# A helical minibinder against a DUF4826 protein

The target is a DUF4826 domain-containing protein from Pseudoalteromonas, and the sequence used may be just one domain of it. Its site is a helical surface that mixes aromatic and aliphatic side chains with glutamines and acids.

Target sequence: MTNQDTQINEEELQQQIAQWQHTALQTAQKYLAEKGILGLNIQATESRTLPPVCGVWKIKDNKGKGYWVISGKMPTDSMPVSGAATARDALKHFSYQWQMKADKILNAERVDPMQVDYANILIHHAQGLYELADNEQLWANEAS

Starting binder: MSAEVRIRIEAELAQAKKNQEVIERNLARVKAKHKADKADGGVGEEQLIQSKRQVGVVGRMLSDVDKEIARLEAKLAQ

The predicted pose of the binder on its target:
Amino acid sequence: MTNQDTQINEEELQQQIAQWQHTALQTAQKYLAEKGILGLNIQATESRTLPPVCGVWKIKDNKGKGYWVISGKMPTDSMPVSGAATARDALKHFSYQWQMKADKILNAERVDPMQVDYANILIHHAQGLYELADNEQLWANEAS
Amino acid sequence: MSAEVRIRIEAELAQAKKNQEVIERNLARVKAKHKADKADGGVGEEQLIQSKRQVGVVGRMLSDVDKEIARLEAKLAQ
């Protein structure tokens, strides 16, 4: 007697989560490498993934300089590690940064429809990041 | 408090006030959207729930920034 579809679906889901996590990390590393930041060391214990939405990666380069990088179902971005104390804080700070960027676009004297669309995408994702950071359930389970 | 610490706190406060201004504008915009959705007899209940949720999220963001500003101002007053 087998629950073959259920077991295959769960194994497939776990594989998809692992593949997503791997891809999101590679995206973050590539983002920094394209900026000339090399010798990357991922601080796994301080990083956080929230599949299938985002990974918030704490990464040090070969000179010991630290970065927070966000990747996943949103634009990839980074900030200096001094910008946030934890991955949860980094989500909140990325949320503020993207709202700031969107506001600058929307208040510019010349705003075309494509830039308006981009600004609204930033606001949408910024609100989503804040909801993730504000969800106590997602962060409380790590303490146990 | 050292001059270095004061300069750092003042920079944080300036950034927090800038964030506050932006979030206030975004809050006004999501409130206007939700008000328009409520007035529009053609929007569905899911759209109304989603636009109300957005008002809640941005409102909580503003509350958090207000608290951070108050905290930083209190530190500078010591």
């Amino acid at each position: 007697m087998t629950n073959q579809d259920t077991q295959i679906n769960e194994e497939e889901l776990q594989q998809q989560i692992a593949q997503w996590q791997h891809t999101a990390l590679q995206t973050a590393q590539k983002y920094l490498a394209e900026k000339g930041i090399l010798g990357l060391n991922i601080q796994a214990t301080e990083s956080r993934t929230l599949p299938p939405v985002c990974g918030v990666w704490k990464i040090k380069d070969n000179k010991g300089k630290g970065y927070w990088v966000i990747s996943g179902k949103m634009p990839t971005d980074s900030m200096p590690v001094s910008g946030a104390a934890t991955a949860r804080d980094a989500l909140k700070h990325f949320s503020y940064q993207w709202q700031m960027k969107a506001d600058k676009i929307l208040n510019a004297e010349r705003v075309d429809p494509m830039q308006v669309d981009y600004a609204n995408i930033l606001i949408h994702h910024a609100q989503g990041l804040y909801e993730l950071a504000d969800n106590e359930q997602l962060w409380a389970n790590e303490a146990s | 408090m050292s001059a270095e610490v004061r300069i750092r706190i003042e920079a944080e406060l300036a950034q927090a006030k800038k964030n506050q201004e932006v979030i206030e504008r975004n809050l006004a915009r999501v409130k206007a959207k939700h008000k328009a959705d409520k007035a529009d007899g053609g929007v569905g209940e899911e759209q109304l729930i989603q636009s109300k949720r957005q008002v809640g999220v941005v409102g909580r963001m503003l509350s958090d920034v207000d608290k951070e500003i108050a905290r930083l101002e209190a530190k500078l007053a010591q």

The 78-residue binder meets this site with two helices, and any residue numbered above 78 here belongs to the target. Every structure and effect on binding comes from a prediction model, so each is presumably a fair guess, but none is measured. Each variant is built on the baseline, the best design so far, and compared with it.

## Position 58 on the second helix

What does p.Val58Trp do? Predicted binding is greatly improved, and this variant becomes the baseline. Valine touches only the target's Gln127, whereas tryptophan lies against Gln99, Ile123 and Gln127 and hydrogen bonds to Gln127. Its broad ring and NH group probably suit this partly polar patch, outweighing the binder's lost Met61 contact with Gln99.

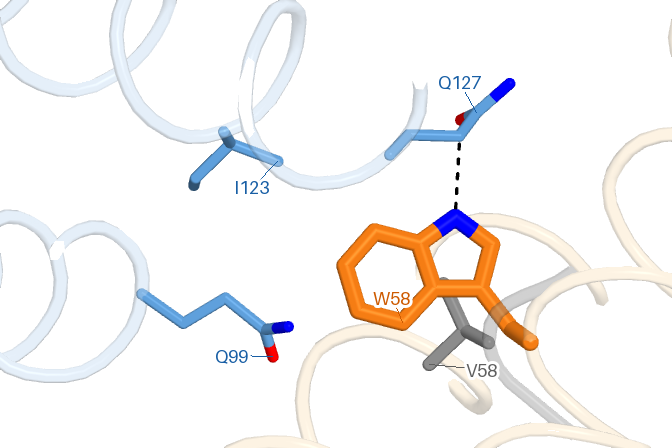
Position 58 in p.Val58Trp, with the old side chain gray, the new one orange, and target Gln99, Ile123 and Gln127 blue. In every panel, a dashed line is a polar contact in that particular model; the text goes by what most predictions agree on, which may be fewer bonds.

## The first helix and position 57 on the second

How does p.Ile23Leu fare on the first helix? Computed binding goes down sharply. Both isomers only graze the target's Tyr96 and Gln99, and the binder's Val65 even gains contact with Tyr96. The contacts leave the loss unexplained, although side-chain shape may matter here.

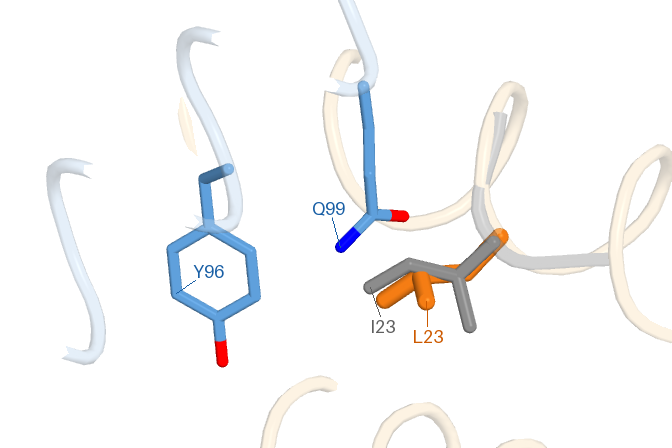
The p.Ile23Leu mutation beside target Tyr96 and Gln99.

What about p.Ile23Thr? It underperforms in silico, though less severely. Threonine replaces the glancing contacts with a hydrogen bond to the target's Gln99, and binder Asp64 settles against Tyr130. Perhaps keeping isoleucine's branch near the backbone limits the damage, but Ile23 stays.

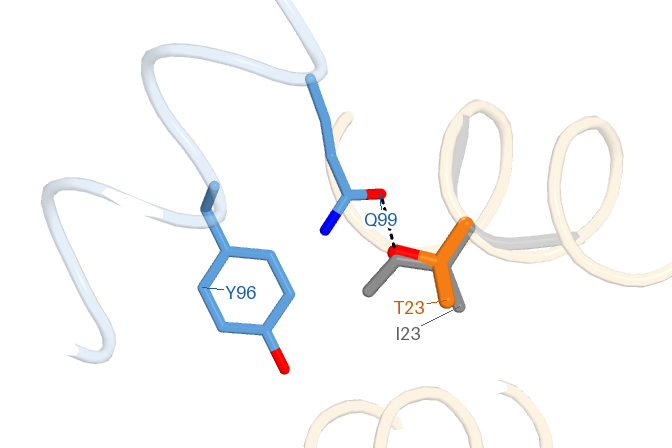
Target Tyr96 and Gln99 near p.Ile23Thr.

What happens when p.Val22Ile joins p.Ile23Pro? The variant is expected to be a much weaker binder. Ile22 keeps valine's contacts with target Gln99, Met100 and Asp103, while Pro23 only brushes Gln99. The binder shifts, and despite some new contacts it loses the Arg53 salt bridge to Glu131 and the Trp58 hydrogen bond. Proline may disturb the helix, though its effect is not isolated.

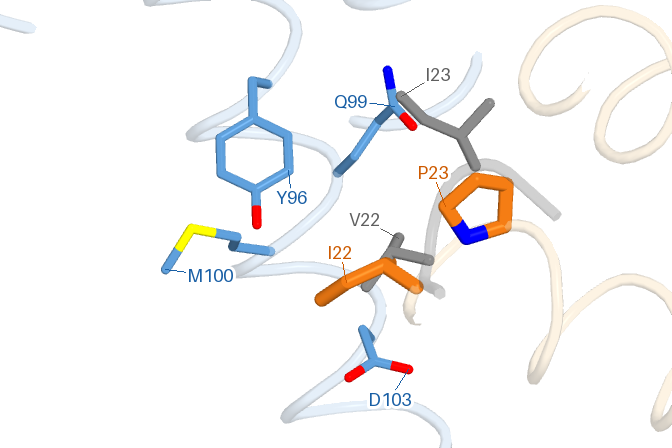
The p.Val22Ile and p.Ile23Pro mutations with target Tyr96, Gln99, Met100 and Asp103.

How does p.Val22Gln combine with p.Val57Tyr? Predicted binding is reduced. Gln22 retains only the contact with target Met100. Val57 rests on Tyr130 and Glu131, whereas tyrosine hydrogen bonds to Ser95 and the Tyr96 backbone and lies against Gln99, Gln127 and Tyr130. In the shifted binder, Arg29 takes over Arg25's salt bridge, and Trp58 loses both Ile123 and its hydrogen bond. The new contacts seem to come at the expense of established ones.

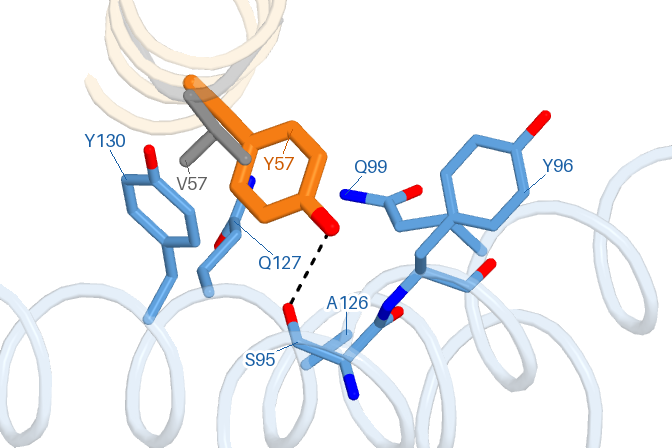
The p.Val57Tyr mutation with target Ser95, Tyr96, Gln99, Ala126, Gln127 and Tyr130, with the old binder overlaid on the new pose.

What follows from p.Asn19Asp with p.Ile23Phe? The pair is computed to be highly unfavorable. In the baseline, both positions lie by the target's Tyr96, but the variant cannot be placed reliably. Either the new charge or the bulky ring could be responsible.

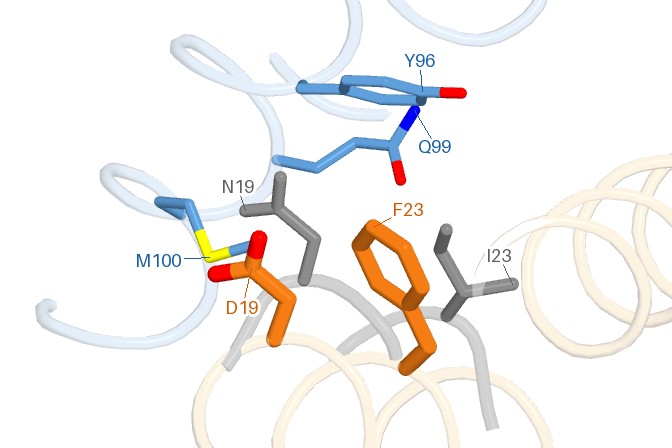
The p.Asn19Asp and p.Ile23Phe mutations with target Tyr96, Gln99 and Met100.

And p.Val57Thr alone? Predicted binding is essentially unchanged, so the baseline keeps valine. Threonine has nearly the same shape, preserves the contacts with target Tyr130 and Glu131, and hydrogen bonds to Glu131. Binder Arg60 adds a backbone hydrogen bond with Tyr130. These bonds may merely repay the cost of taking polar groups out of water.

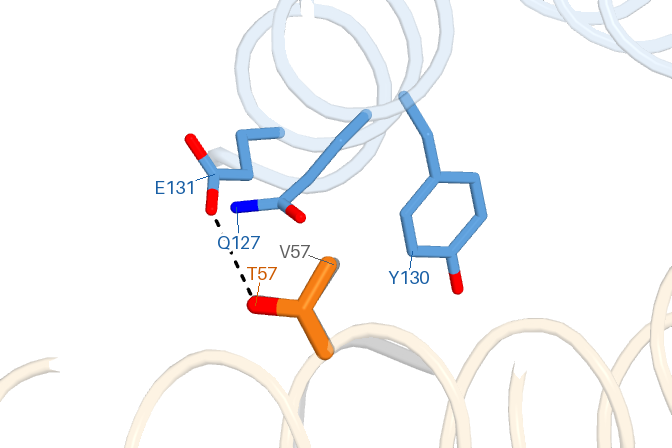
The p.Val57Thr mutation beside target Gln127, Tyr130 and Glu131.

## Charged and polar positions

What is the effect of p.Arg25Gln on the first helix? Computed binding goes down steeply. Arginine forms a salt bridge with the target's Asp103, which the shorter, neutral glutamine cannot do, and no dependable binding arrangement emerges. That charge pair probably helps anchor the helix.

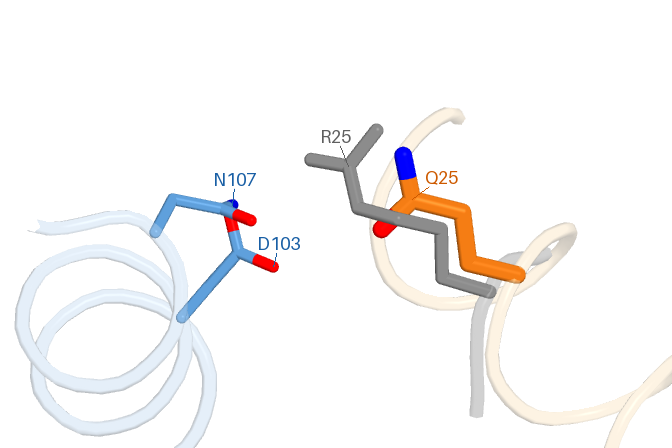
The p.Arg25Gln variant overlaid on the earlier design's pose, with target Asp103 and Asn107.

How do p.Asn19Trp and p.Asn26Glu fare together? They underperform badly in silico. Trp19 extends asparagine's Tyr96 contact to target His93, Gln97 and Met100, while Glu26 gives up asparagine's faint touch on Gln99 and Ile123. The binder moves, Val57 leaves Tyr130, and Trp58 loses Ile123 and its hydrogen bond. Extra contact on one helix apparently fails to offset disruption of the other.

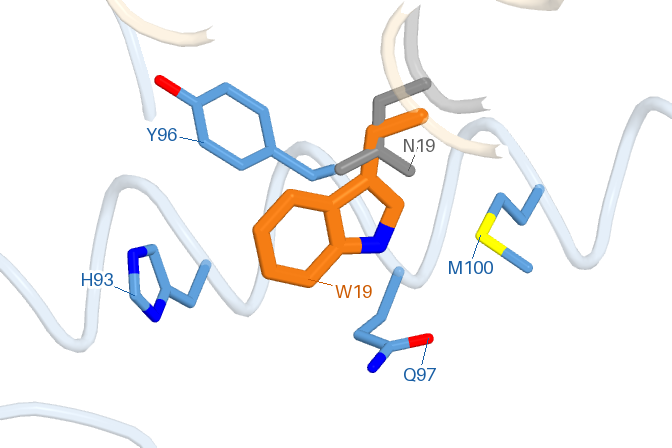
The p.Asn19Trp mutation with target His93, Tyr96, Gln97 and Met100.

What does p.Arg53Thr do on the second helix? A weaker binder is expected. Arginine reaches the target's Glu131 to form a salt bridge, while threonine makes no lasting contact. Length and positive charge both plausibly count here.

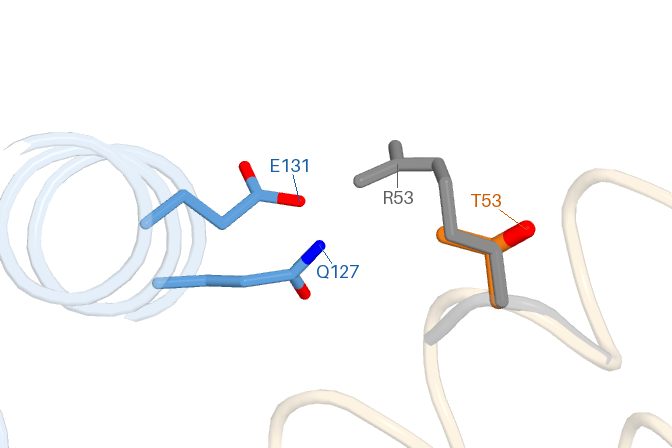
Target Gln127 and Glu131 near p.Arg53Thr.

What about p.Lys18Arg paired with p.Arg60Met? Predicted binding is greatly reduced. In the baseline, Lys18 skims the target's Met100 and Arg60 forms a salt bridge with Asp134, but the variant's placement is uncertain. Losing that bridge is a plausible cause, though the mutations are not tested separately.

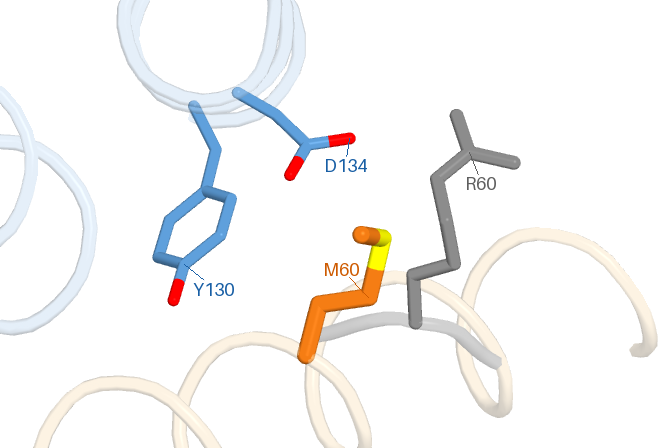
The p.Arg60Met mutation with target Tyr130 and Asp134.

## Across both helices

How does p.Met61Phe turn out on the second helix? It is computed to be strongly unfavorable. Methionine rests on the target's Tyr130, and phenylalanine adds Ser95, Tyr96 and Gln99. The binder shifts, however, and although its second helix gains other contacts, Val22 leaves Gln99 and Asp103 and Arg25 loses its salt bridge. The rigid ring may lever the first helix out of place.

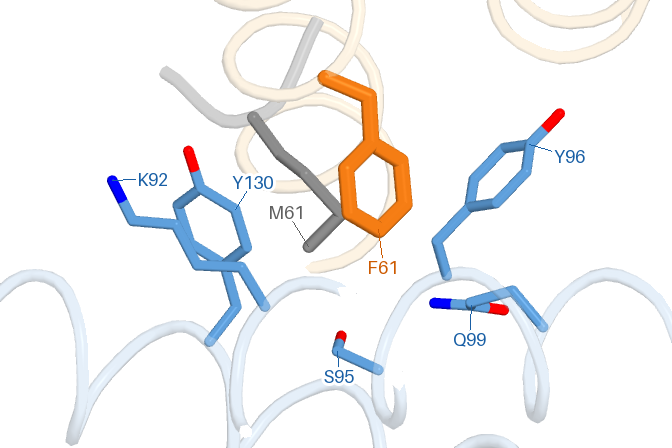
The p.Met61Phe mutation among target Lys92, Ser95, Tyr96, Gln99 and Tyr130.

What comes of p.Arg8Asp with p.Gln54Asp? The variant outperforms the baseline in silico and replaces it. Position 8 has no persistent target contact with either residue. Gln54 leans on the target's Gln127, whereas Asp54 hydrogen bonds to it, as suits a carboxylate facing an amide. That bond may explain the gain, but an indirect effect of Asp8 remains possible.

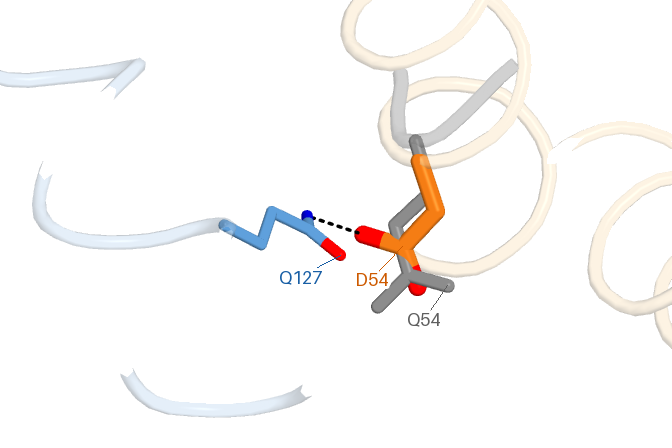
The p.Gln54Asp mutation beside target Gln127.

How does p.Lys18Phe fare with p.Asp54Lys? Computed binding goes down. Phe18 sits against the target's Met100, which lysine only skims, while Lys54 touches Gln127 without aspartate's hydrogen bond. This fits a useful role for that bond without proving it.

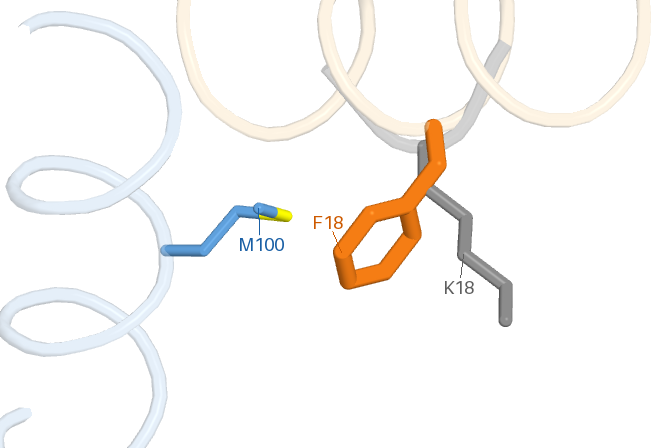
The p.Lys18Phe mutation beside target Met100.

What do p.Asn19Glu and p.Ile23Leu do on this baseline? Predicted binding is reduced. Glu19 keeps asparagine's contact with the target's Tyr96. Ile23 now sits against that ring too, while leucine only brushes it and Gln99. New contacts from binder Arg60, Met61 and Val65 do not compensate. Leucine's earlier result makes it a suspect, though glutamate may also contribute.

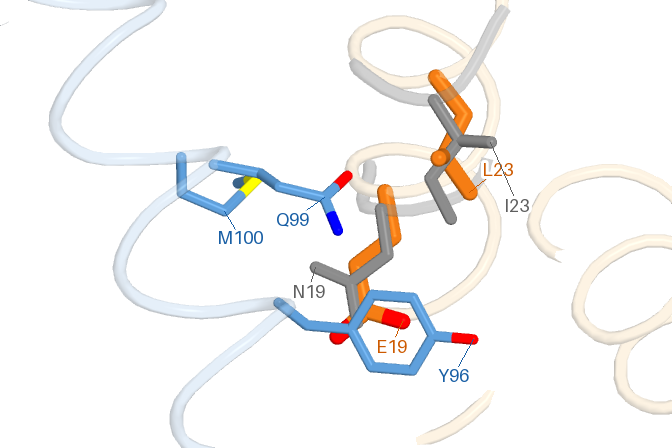
The p.Asn19Glu and p.Ile23Leu mutations with target Tyr96, Gln99 and Met100.

What is the result of p.Val22Ala? A far weaker binder is expected. Valine spans the target's Gln99, Met100 and Asp103, but alanine reaches only Asp103. Removing two methyl groups probably leaves a gap, for which extra contact between binder Asp54 and Gln127 is no substitute.

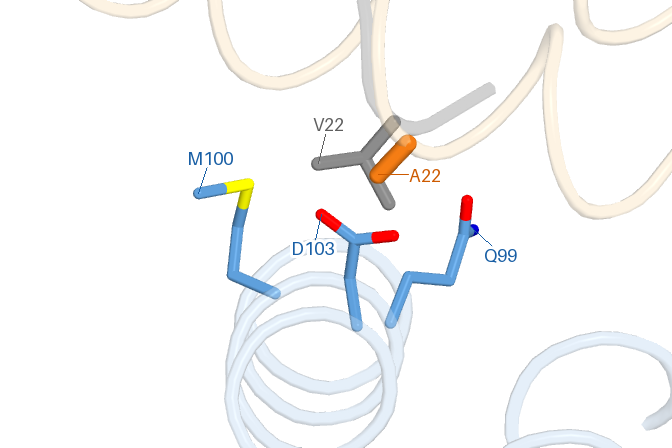
The p.Val22Ala mutation with target Gln99, Met100 and Asp103.

How do p.Val57Ile and p.Met61Gln work together? They are computed to be unfavorable. Ile57 keeps valine's contacts with target Gln127, Tyr130 and Glu131, while Gln61 stays on Tyr130 and adds a hydrogen bond to Gln99. No lost contact explains the decline, though added bulk at 57 or polarity at 61 might.

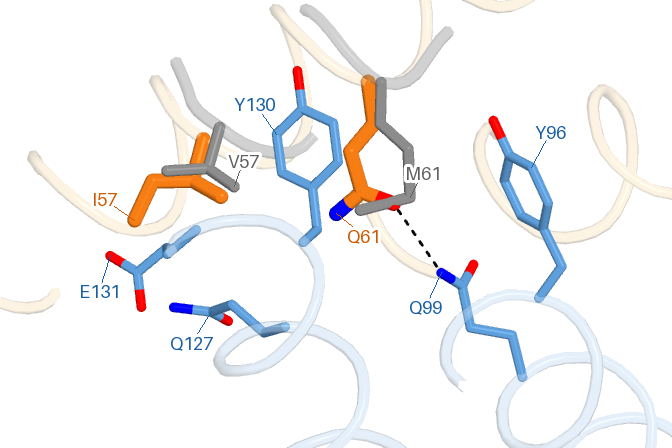
The p.Val57Ile and p.Met61Gln mutations with target Tyr96, Gln99, Gln127, Tyr130 and Glu131.

## What the target wants

The best design carries p.Arg8Asp, p.Gln54Asp and p.Val58Trp. Its interface is modelled with confidence, and its predicted binding is far better than that of the starting binder.

Final binder: MSAEVRIDIEAELAQAKKNQEVIERNLARVKAKHKADKADGGVGEEQLIQSKRDVGVWGRMLSDVDKEIARLEAKLAQ

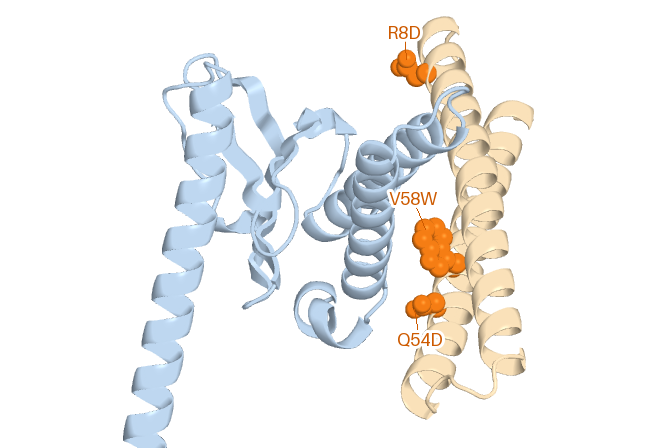
The final complex, with the target pale blue, the binder pale orange, and side chains that differ from the start as orange spheres.

On the binder's second helix, the predictions favor tryptophan at 58, covering the target's Gln99, Ile123 and Gln127. They also favor compact valine or threonine at 57 and flexible methionine at 61, both against Tyr130. Aspartate at 54 offers Gln127 a hydrogen bond, although its benefit is seen only together with Asp8. On the first helix, they favor valine at 22 against Gln99, Met100 and Asp103, with Ile23 and Asn19 beside Tyr96.

The target's acids appear to want long, positive partners. The clearest case is binder Arg25 with Asp103, and Arg60 with Asp134 is a likely second. Arg53 is also worth keeping, although its earlier bridge to Glu131 is not among the final contacts.

The predictions argue against removing these arginines, shrinking Val22 or replacing Ile23, even with leucine. Variants with aromatic rings at 19, 57 or 61 gain local contacts but shift the binder and fare worse, so new contacts look most promising when they leave both helices seated.